# Side-chain changes in a helical minibinder against a Lysobacter DUF6869 protein

A tryptophan in a target loop, contacted by both binder helices, marked one end of the site on this DUF6869 domain-containing protein from Lysobacter. The binder was a 69-residue minibinder. All structures and binding changes described here came from a computational model, not from experiment.

Target sequence: MAWPFDSEEQLDEWVEAFIEEHKEEPPEDPDALEAFFQAKAAATNQSSDIETLLSDPEMFAIHQGHEEDVWRFILKVIARRPPKHVLGYLAAGLLEDLIAFRGWQFIDRIEAEAEKDPLFRNTLHGVWRNASSEEIWERVVRARGEEKDLLH

Starting binder sequence: MTIEELEEELVEVREEIRILTKKSMEIMAQDGSEENEKELLELVIEIKNLYREIFVLHAMIEYLEEKEQ

Predicted starting complex, target first:
């Protein structure tokens, strides 16, 4: 099954898969953290199912014109109120990429959502500037505010 | 590692993701030959592992920033 989603049910399945993939809390200790993700990488390295890997929401959807589906996905993940480290994965990957590559398209919606939902606002603290223009980045920083709760 | 060194590594990892993403998109625009699918699979695996490395680097920077406060 490849991106984009053809139905709300497929989108919800992907949201559940994303949360399930990242549900295990990573350790706080840096050496243990490295070992934790080395084990995850080993499992991925053994995969031969290109269709499953291409279906990962973190791959190419933003670059293939499916950024609106990525926005819906991000909102649905946050709506599930998952553990903070799941939001950390979301922020560092898809949300950061969406802002970096499609910032002008979404910045008004990002500001509105940050105003309405403290969890979305906190998730923005996991986003780094990346390739964002100075104008977009300054608006993101204003939207997220100063209060930060760690995402790992 | 220092926060500055971790930030430099983040820049390098993100640049590698951009390079591999471009290669992947070029391959996806070609036909679905067995060689292209194998190359695409290898690239996608590497990209997924690079995104995991980004999370690790963010977490390490947060860990160090918390210690400095």
């Amino acid at each position: 099954m490849a991106w984009p989603f053809d139905s709300e049910e497929q989108l919800d399945e992907w949201v559940e898969a994303f949360i399930e993939e990242h549900k295990e809390e990573p350790p706080e200790d840096p050496d243990a953290l490295e070992a934790f993700f080395q084990a995850k990488a080993a499992a991925t390295n053994q995969s031969s199912d290109i269709e499953t890997l291409l279906s990962d929401p973190e791959m190419f959807a933003i670059h293939q014109g499916h950024e609106e589906d990525v926005w819906r996905f991000i909102l649905k993940v946050i709506a599930r109120r998952p553990p903070k480290h799941v939001l950390g994965y979301l922020a560092a990957g898809l949300l950061e990429d969406l802002i970096a590559f499609r910032g002008w398209q979404f910045i008004d919606r990002i500001e509105a959502e940050a105003e309405k939902d403290p969890l979305f606002r906190n998730t923005l603290h996991g986003v780094w500037r990346n390739a964002s223009s100075e104008e977009i980045w300054e608006r993101v920083v204003r939207a997220r505010g100063e209060e930060k709760d760690l995402l790992h | 590692m220092t926060i500055e060194e971790l930030e430099e590594e983040l820049v390098e990892v993100r640049e590698e993701i951009r390079i591999l993403t471009k290669k992947s998109m070029e391959i996806m625009a070609q036909d679905g030959s067995e060689e292209n699918e194998k190359e695409l699979l290898e690239l996608v695996i590497e990209i997924k592992n690079l995104y995991r490395e980004i999370f690790v680097l963010h977490a390490m920077i947060e860990y160090l920033e918390e210690k400095e406060q």

The binder's second helix made most of the contacts, running from the target's Ile50 and Phe60 past Phe37 to Trp128. Each candidate was made from the best design so far and compared with it.

## Phenylalanine in place of His58

The binder's His58 packed against the target's Ala92 and Trp128 and hydrogen-bonded to Trp128 and the Gly126 backbone. With phenylalanine there, the candidate underperformed in silico. The new ring touched only the target's Gly126 and Leu151, probably a poor exchange for the lost packing and hydrogen bonds.

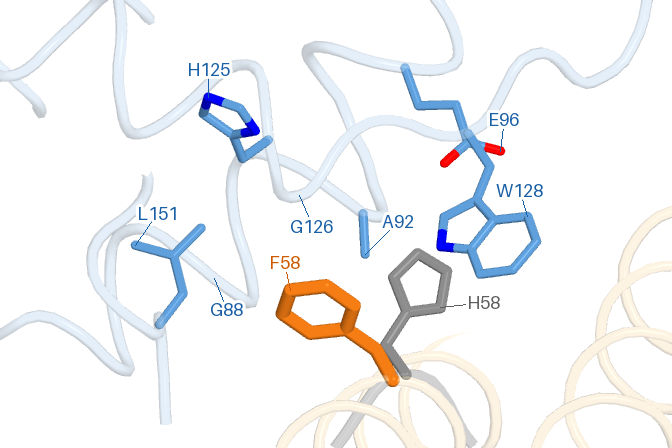
Phenylalanine (orange) in place of binder His58 (gray), with target residues in blue, including Ala92, Gly126 and Trp128. Throughout, dashed lines are the polar contacts of just the one model drawn; some don't hold up in repeat predictions, and the text doesn't count them.

## Tyrosine in place of Phe55

The binder's Phe55 lay against the target's Pro26, Phe37, Gly88, Tyr89 and His152. The tyrosine candidate was predicted to bind more tightly and became the best design so far. Tyr55 kept the same neighbors, while binder Glu62 gained a hydrogen bond to the target's His152 backbone and binder Arg18 lost one to Asn130. The added hydroxyl may have suited the polar groups nearby, although it showed no hydrogen bond of its own.

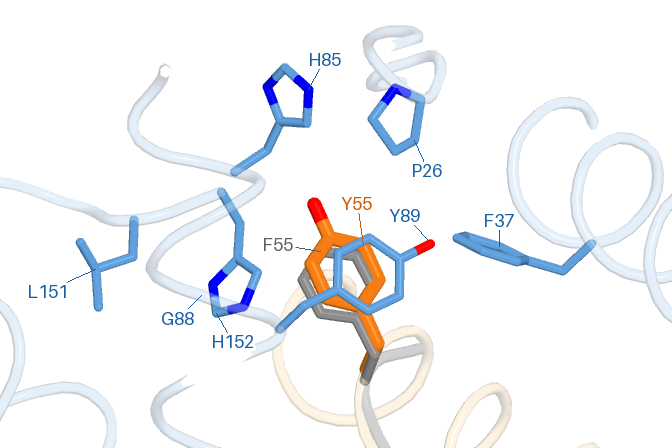
Tyrosine in place of binder Phe55, with target Pro26, Phe37, His85 and Tyr89.

## Alanine in place of Val56

Val56 of the binder touched the target's Leu33 and Phe37. Alanine left predicted binding essentially unchanged and was not retained. It reached both residues too, suggesting that valine's extra methyl groups added little.

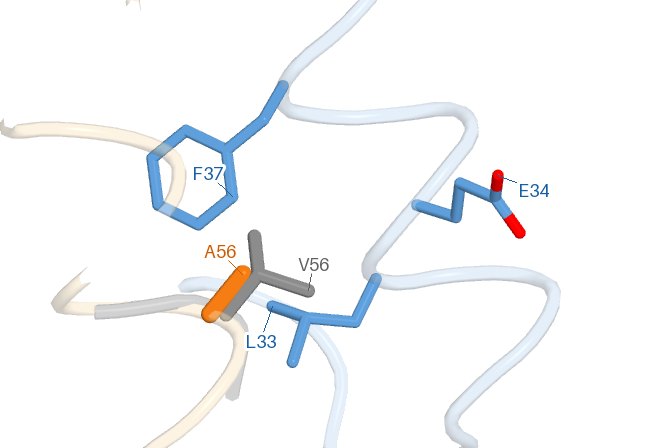
Alanine in place of binder Val56, with target Leu33, Glu34 and Phe37.

## Tryptophan in place of Ile45

The binder's Ile45 rested on the target's Thr44 and Asn45. The candidate with tryptophan was predicted to bind more weakly. The indole also reached target Leu53, but binder Asn49 lost contact with Ala41 and binder Arg52 traded Lys40 for Ala41. So large a ring may have disturbed the neighboring packing.

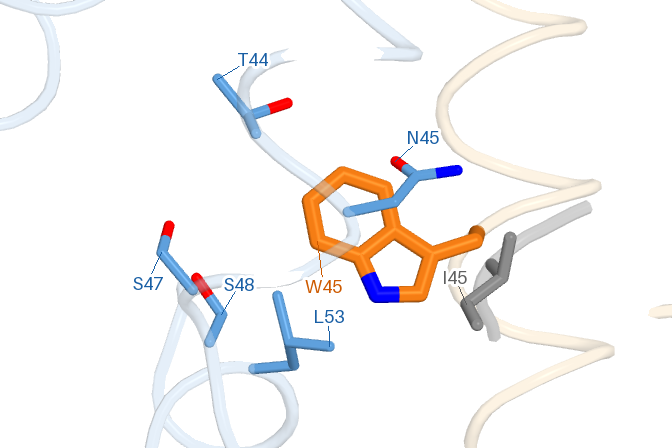
Tryptophan in place of binder Ile45, with target Thr44, Asn45 and Leu53.

## Lysine in place of Val56 and leucine in place of Ala59

Binder Val56 contacted the target's Leu33 and Phe37, and binder Ala59 only His152. The double mutant outperformed the best design so far in silico and replaced it, carrying Tyr55 along.

Lys56 preserved the packing and added a salt bridge to target Glu34. Leu59 extended to the target's Pro26, Leu33 and Phe37 while keeping His152, and binder Tyr55 now hydrogen-bonded to the target's His85 backbone. Charge pairing and fuller hydrophobic packing were both plausible contributors, but neither mutation was tested alone.

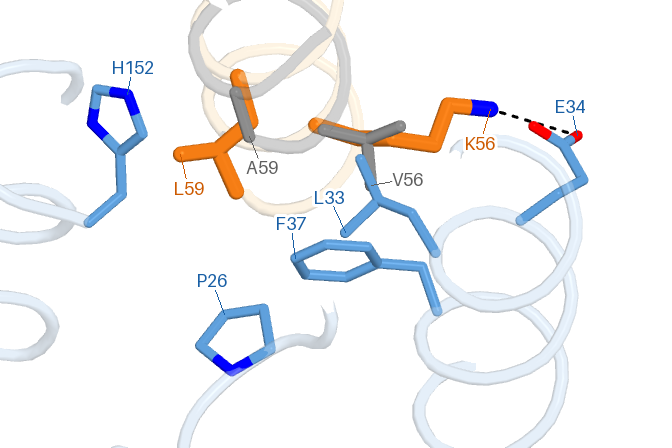
Lysine and leucine in place of binder Val56 and Ala59, with target Pro26, Leu33, Glu34 and Phe37.

## Glutamine in place of Lys22

Lys22, on the binder's first helix, had no persistent contact with the target. Glutamine performed comparably in silico and was not adopted. It made no lasting contact either, which probably explained the indifference.

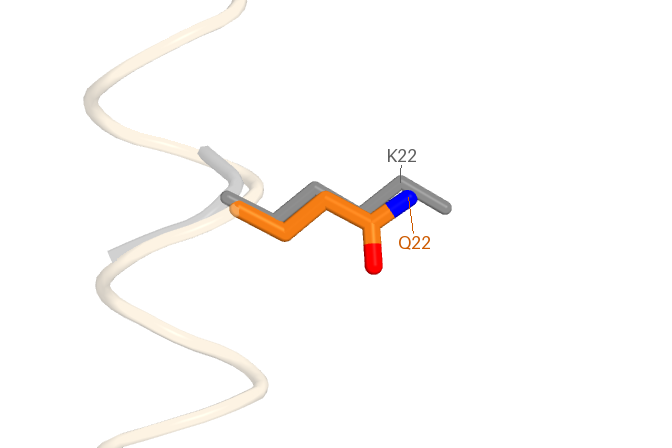
Glutamine in place of binder Lys22, with no target residue near enough to be drawn.

## Isoleucine in place of Met25

By this stage, binder Met25 touched only the target's His63. Isoleucine made no appreciable difference to predicted binding, and methionine stayed. The His63 contact survived, so either aliphatic side chain apparently sufficed, even though binder Leu59 and Glu62 lost contacts with the distant target His152.

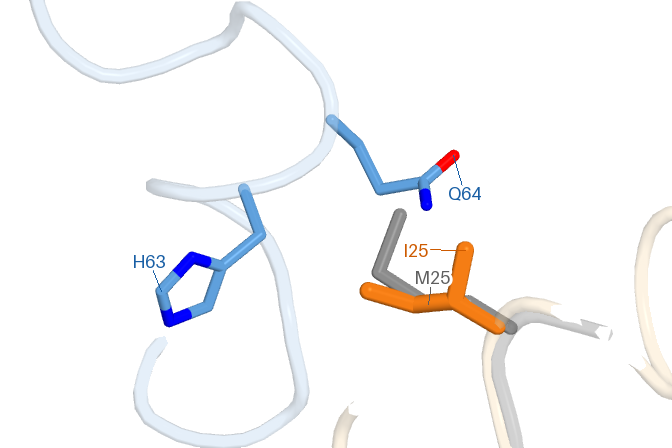
Isoleucine in place of binder Met25, with target His63 and Gln64.

## Methionine in place of His58 and tyrosine in place of Leu59

Binder His58 packed against the target's Ala92 and Trp128, and binder Leu59 against Pro26, Leu33, Phe37 and His152. Together, the mutations underperformed in silico.

Met58 touched only target Gly88. Tyr59 left Leu33 for the target's His85 and Tyr89 and hydrogen-bonded to the His85 backbone, while binder Tyr55 lost its bond there. Either the vacated Trp128 contact or competition between the tyrosines could have been responsible.

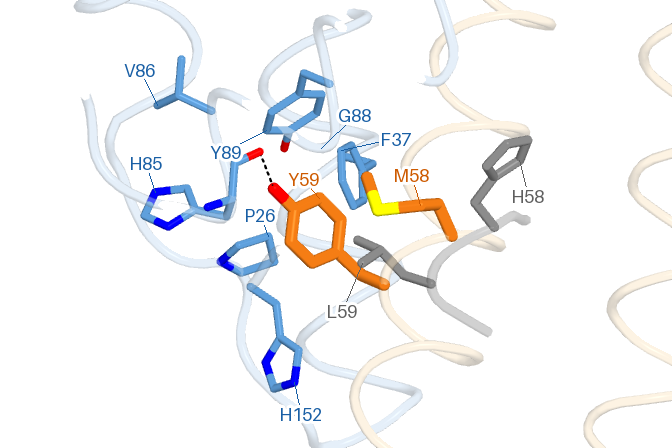
Methionine and tyrosine in place of binder His58 and Leu59, with target Phe37, His85, Gly88 and Tyr89.

## Glutamate in place of Arg52

The binder's Arg52 formed a salt bridge with target Glu21, hydrogen-bonded to Thr44 and packed against Phe37 and Lys40. The charge reversal was predicted to bind about as tightly and was not kept. Glu52 sat near the like-charged Glu21 but paired with Lys40, retained its packing and added target Tyr89. With both charges on offer, the target could apparently accommodate either sign.

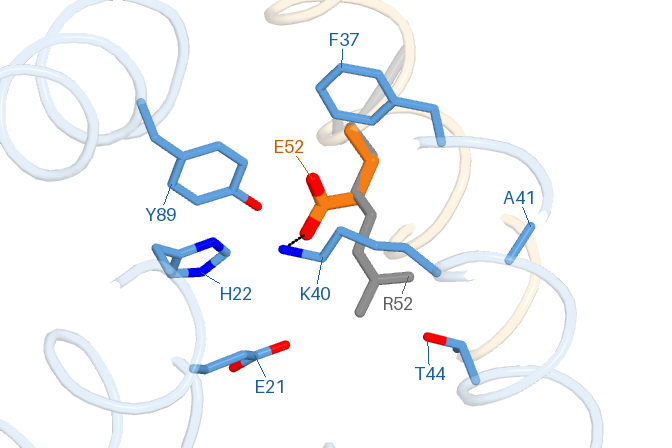
Glutamate in place of binder Arg52, with target Glu21, Phe37 and Lys40.

## Tyrosine in place of Met25

Binder Met25 leaned on the target's His63. Tyrosine here gave a candidate predicted to bind more weakly. The ring touched target Gln64 instead, and binder Thr21 and Ile47 both lost contact with target Phe60. Since isoleucine had been tolerated, the ring's bulk may have loosened the fit around Phe60.

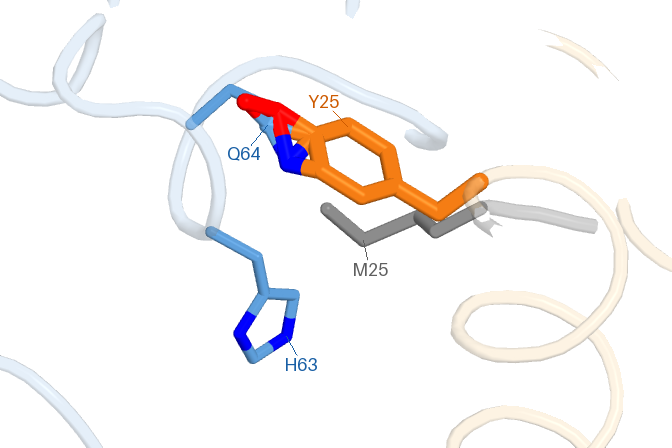
Tyrosine in place of binder Met25, with target His63 and Gln64.

## Glutamate in place of Leu41

Leu41 of the binder contacted the target's Ser48 and Ile50. The glutamate candidate drew level in silico and was set aside. It still touched Ile50, and at this edge of the interface its carboxylate could probably remain in water.

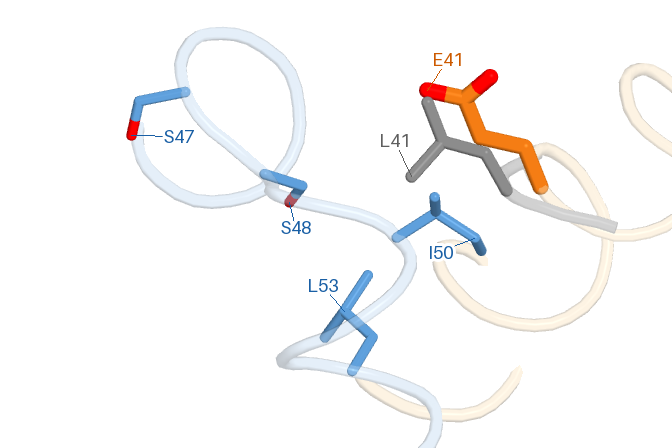
Glutamate in place of binder Leu41, with target Ser48 and Ile50.

## Histidine in place of Arg14 and tyrosine in place of Lys48

Binder Arg14 formed a salt bridge with target Glu96 and touched Asn130. Binder Lys48 paired with the target's Glu21 and Asp56 and packed against Thr44 and Met59. This candidate was predicted to bind more weakly.

The binder shifted on the target, its Thr21 leaving Phe60 and His63 for Phe101 and Asn130. His14 packed against and hydrogen-bonded to target Trp128, and Tyr48 touched the target's Thr44, Glu58 and Met59. The lost salt bridges had probably helped hold the binder in position, though the cost could not be assigned to either mutation.

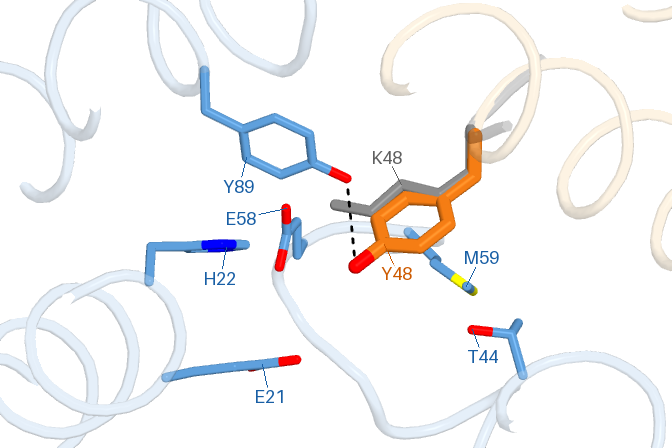
Tyrosine in place of binder Lys48, with the earlier binder superposed on the new pose, near target Glu21, Thr44 and Met59.

## Tyrosine in place of Arg52

Binder Arg52 had polar links to the target's Glu21 and Thr44 and lay along Phe37 and Lys40. Predicted binding was similar with tyrosine, and arginine remained. Tyr52 hydrogen-bonded to Glu21 and packed against the target's His22, Phe37, Lys40 and Tyr89, suggesting that no charge was needed here.

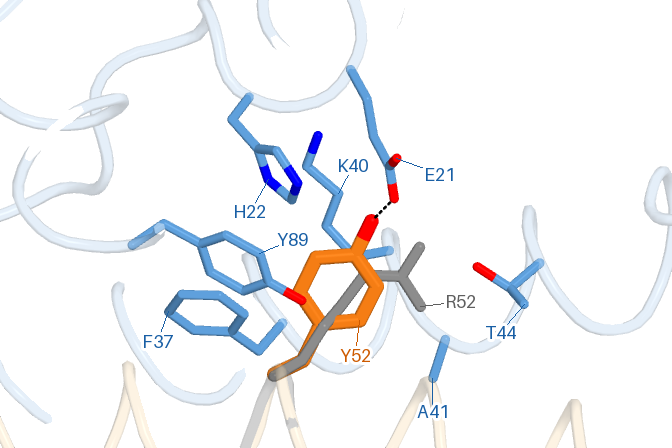
Tyrosine in place of binder Arg52, with target Glu21, His22, Phe37 and Tyr89.

## Proline in place of Leu41

Binder Leu41 sat beside the target's Ser48 and Ile50. Proline neither outperformed nor underperformed it in silico and was not carried forward. Pro41 kept the Ile50 contact. Proline usually strains a helix, but its place near the start of this one may have limited the cost.

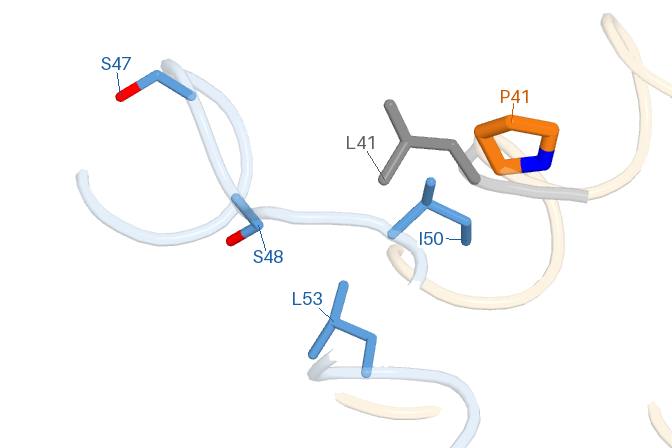
Proline in place of binder Leu41, with target Ser48 and Ile50.

## Glutamine in place of Tyr55

Binder Tyr55 packed against the target's Phe37, Gly88 and Tyr89 and hydrogen-bonded to the His85 backbone. The glutamine candidate was predicted to bind about equally well, so tyrosine stayed. Gln55 lost Gly88 but kept the other contacts, including the hydrogen bond. A neutral donor of sufficient reach could apparently stand in for the phenol.

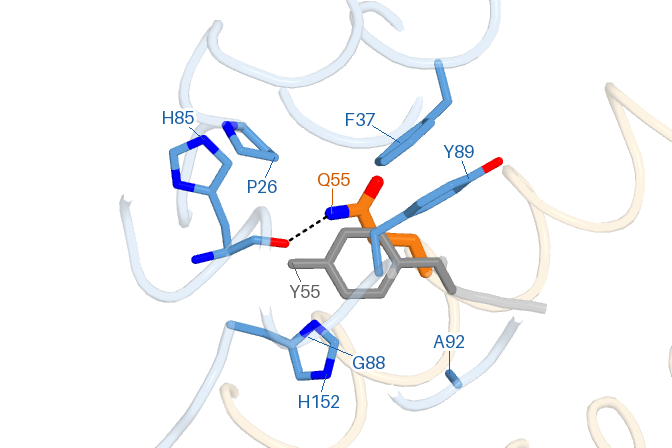
Glutamine in place of binder Tyr55, with target Phe37, His85 and Tyr89.

## Lysine in place of Tyr55

The same binder tyrosine, set among the target's Phe37, Gly88 and Tyr89 and bonded to His85, was exchanged for lysine. This candidate was predicted to bind far more weakly. Lys55 retained the packing but had neither the hydrogen bond nor a salt bridge. Phenylalanine had also lacked that bond, so the large penalty more likely reflected an unpaired charge in an aromatic pocket.

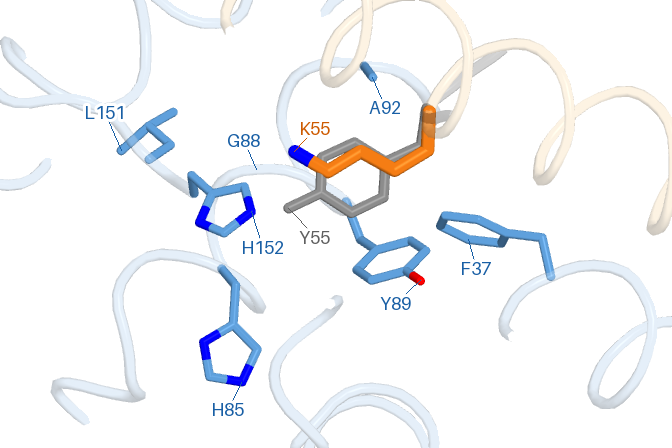
Lysine in place of binder Tyr55, with target Phe37, His85, Gly88 and Tyr89.

## Histidine in place of Arg52

Binder Arg52 engaged the target's Glu21, Phe37, Lys40 and Thr44. Histidine matched it in silico without displacing it. His52 formed no salt bridge or hydrogen bond but packed against the target's Phe37, Lys40 and Tyr89. Every residue tried here touched Phe37 and Lys40, so that packing may have mattered more than any polar link.

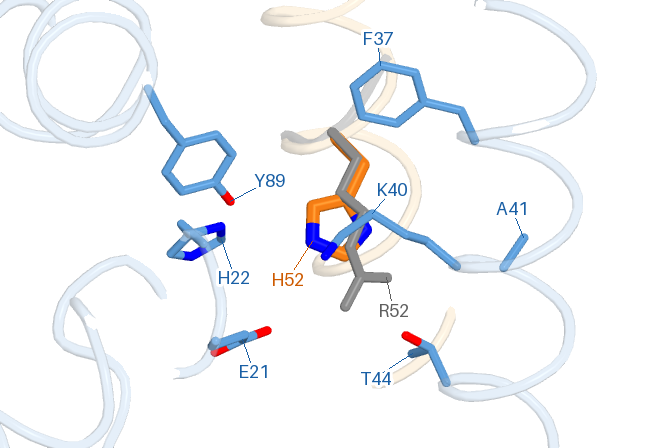
Histidine in place of binder Arg52, with target Phe37, Lys40 and Tyr89.

## Isoleucine in place of Leu41 and phenylalanine in place of Ile45

Binder Leu41 touched the target's Ser48 and Ile50, and binder Ile45 touched Thr44 and Asn45. The pair left predicted binding about the same and was not adopted. Both new side chains reached target Leu53, but binder Lys48 lost its salt bridge to Glu21 and binder Asn49 its hydrogen bond to Asn45. The gains and losses may have canceled.

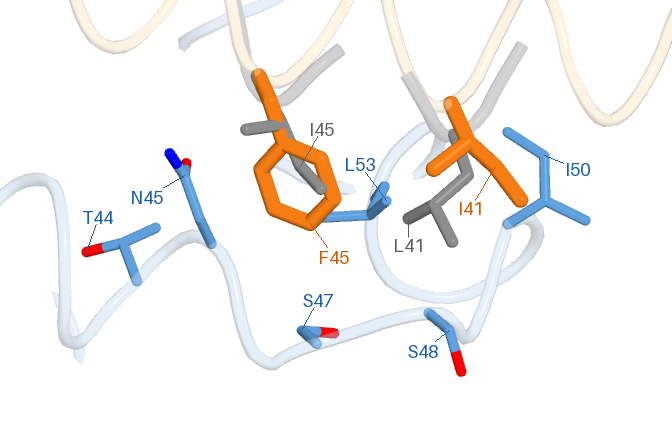
Isoleucine and phenylalanine in place of binder Leu41 and Ile45, with target Thr44, Asn45, Ile50 and Leu53.

## Aspartate in place of Tyr55 and phenylalanine in place of Leu59

Binder Tyr55 contacted the target's Phe37, His85, Gly88 and Tyr89, and binder Leu59 contacted Pro26, Leu33, Phe37 and His152. The resulting candidate underperformed in silico. Asp55 touched only Phe37 and Tyr89, without the hydrogen bond, while Phe59 exchanged His152 for His85 and Tyr89. An unpaired charge at position 55 was again a plausible cause, but the phenylalanine could also have contributed.

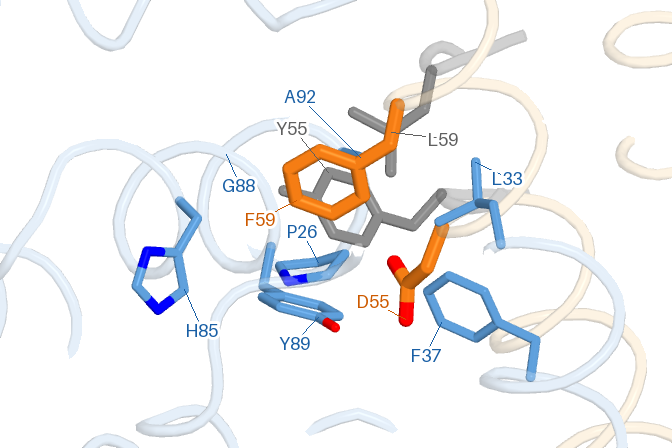
Aspartate and phenylalanine in place of binder Tyr55 and Leu59, with target Pro26, Phe37, His85 and Tyr89.

## The overall best design

The best design carried tyrosine in place of Phe55, lysine in place of Val56 and leucine in place of Ala59. It was predicted to bind more tightly than the starting design, with a confidently modeled interface.

Final binder sequence: MTIEELEEELVEVREEIRILTKKSMEIMAQDGSEENEKELLELVIEIKNLYREIYKLHLMIEYLEEKEQ

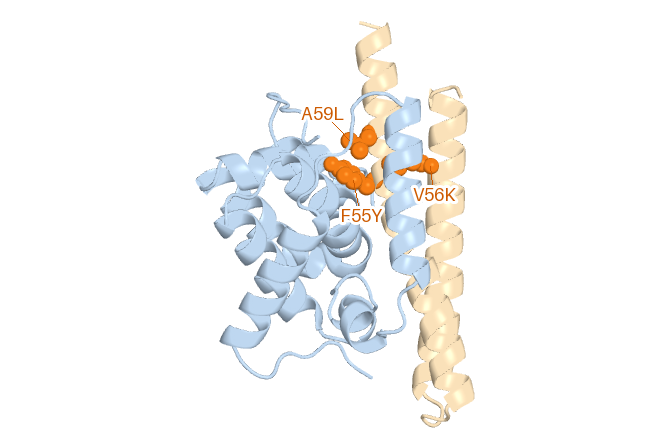
The final complex, with the target in pale blue, the binder in pale orange and side chains that differ from the start as orange spheres.

## What the predictions favored

The gains came around the target's Phe37. At binder position 55, the predictions favored a neutral side chain, tyrosine or glutamine, able to pack against target Phe37 and Tyr89 and hydrogen-bond to the His85 backbone. Binder Lys56 and Leu59 were favored as a pair, one meeting target Glu34 and the other covering Pro26, Leu33 and Phe37.

The predictions also supported keeping binder His58 against target Trp128, binder Arg14 and Lys48, taken together, opposite acidic residues, and the binder's largely hydrophobic contacts around target Phe60. Binder positions 22, 41 and 52 accepted every substitution tried without improving.

The choices to avoid were a charge at binder position 55, especially lysine, tyrosine at 25, tryptophan at 45 and phenylalanine at 58. Aromatic rings at 59 appeared only in double mutants, both of which underperformed in silico.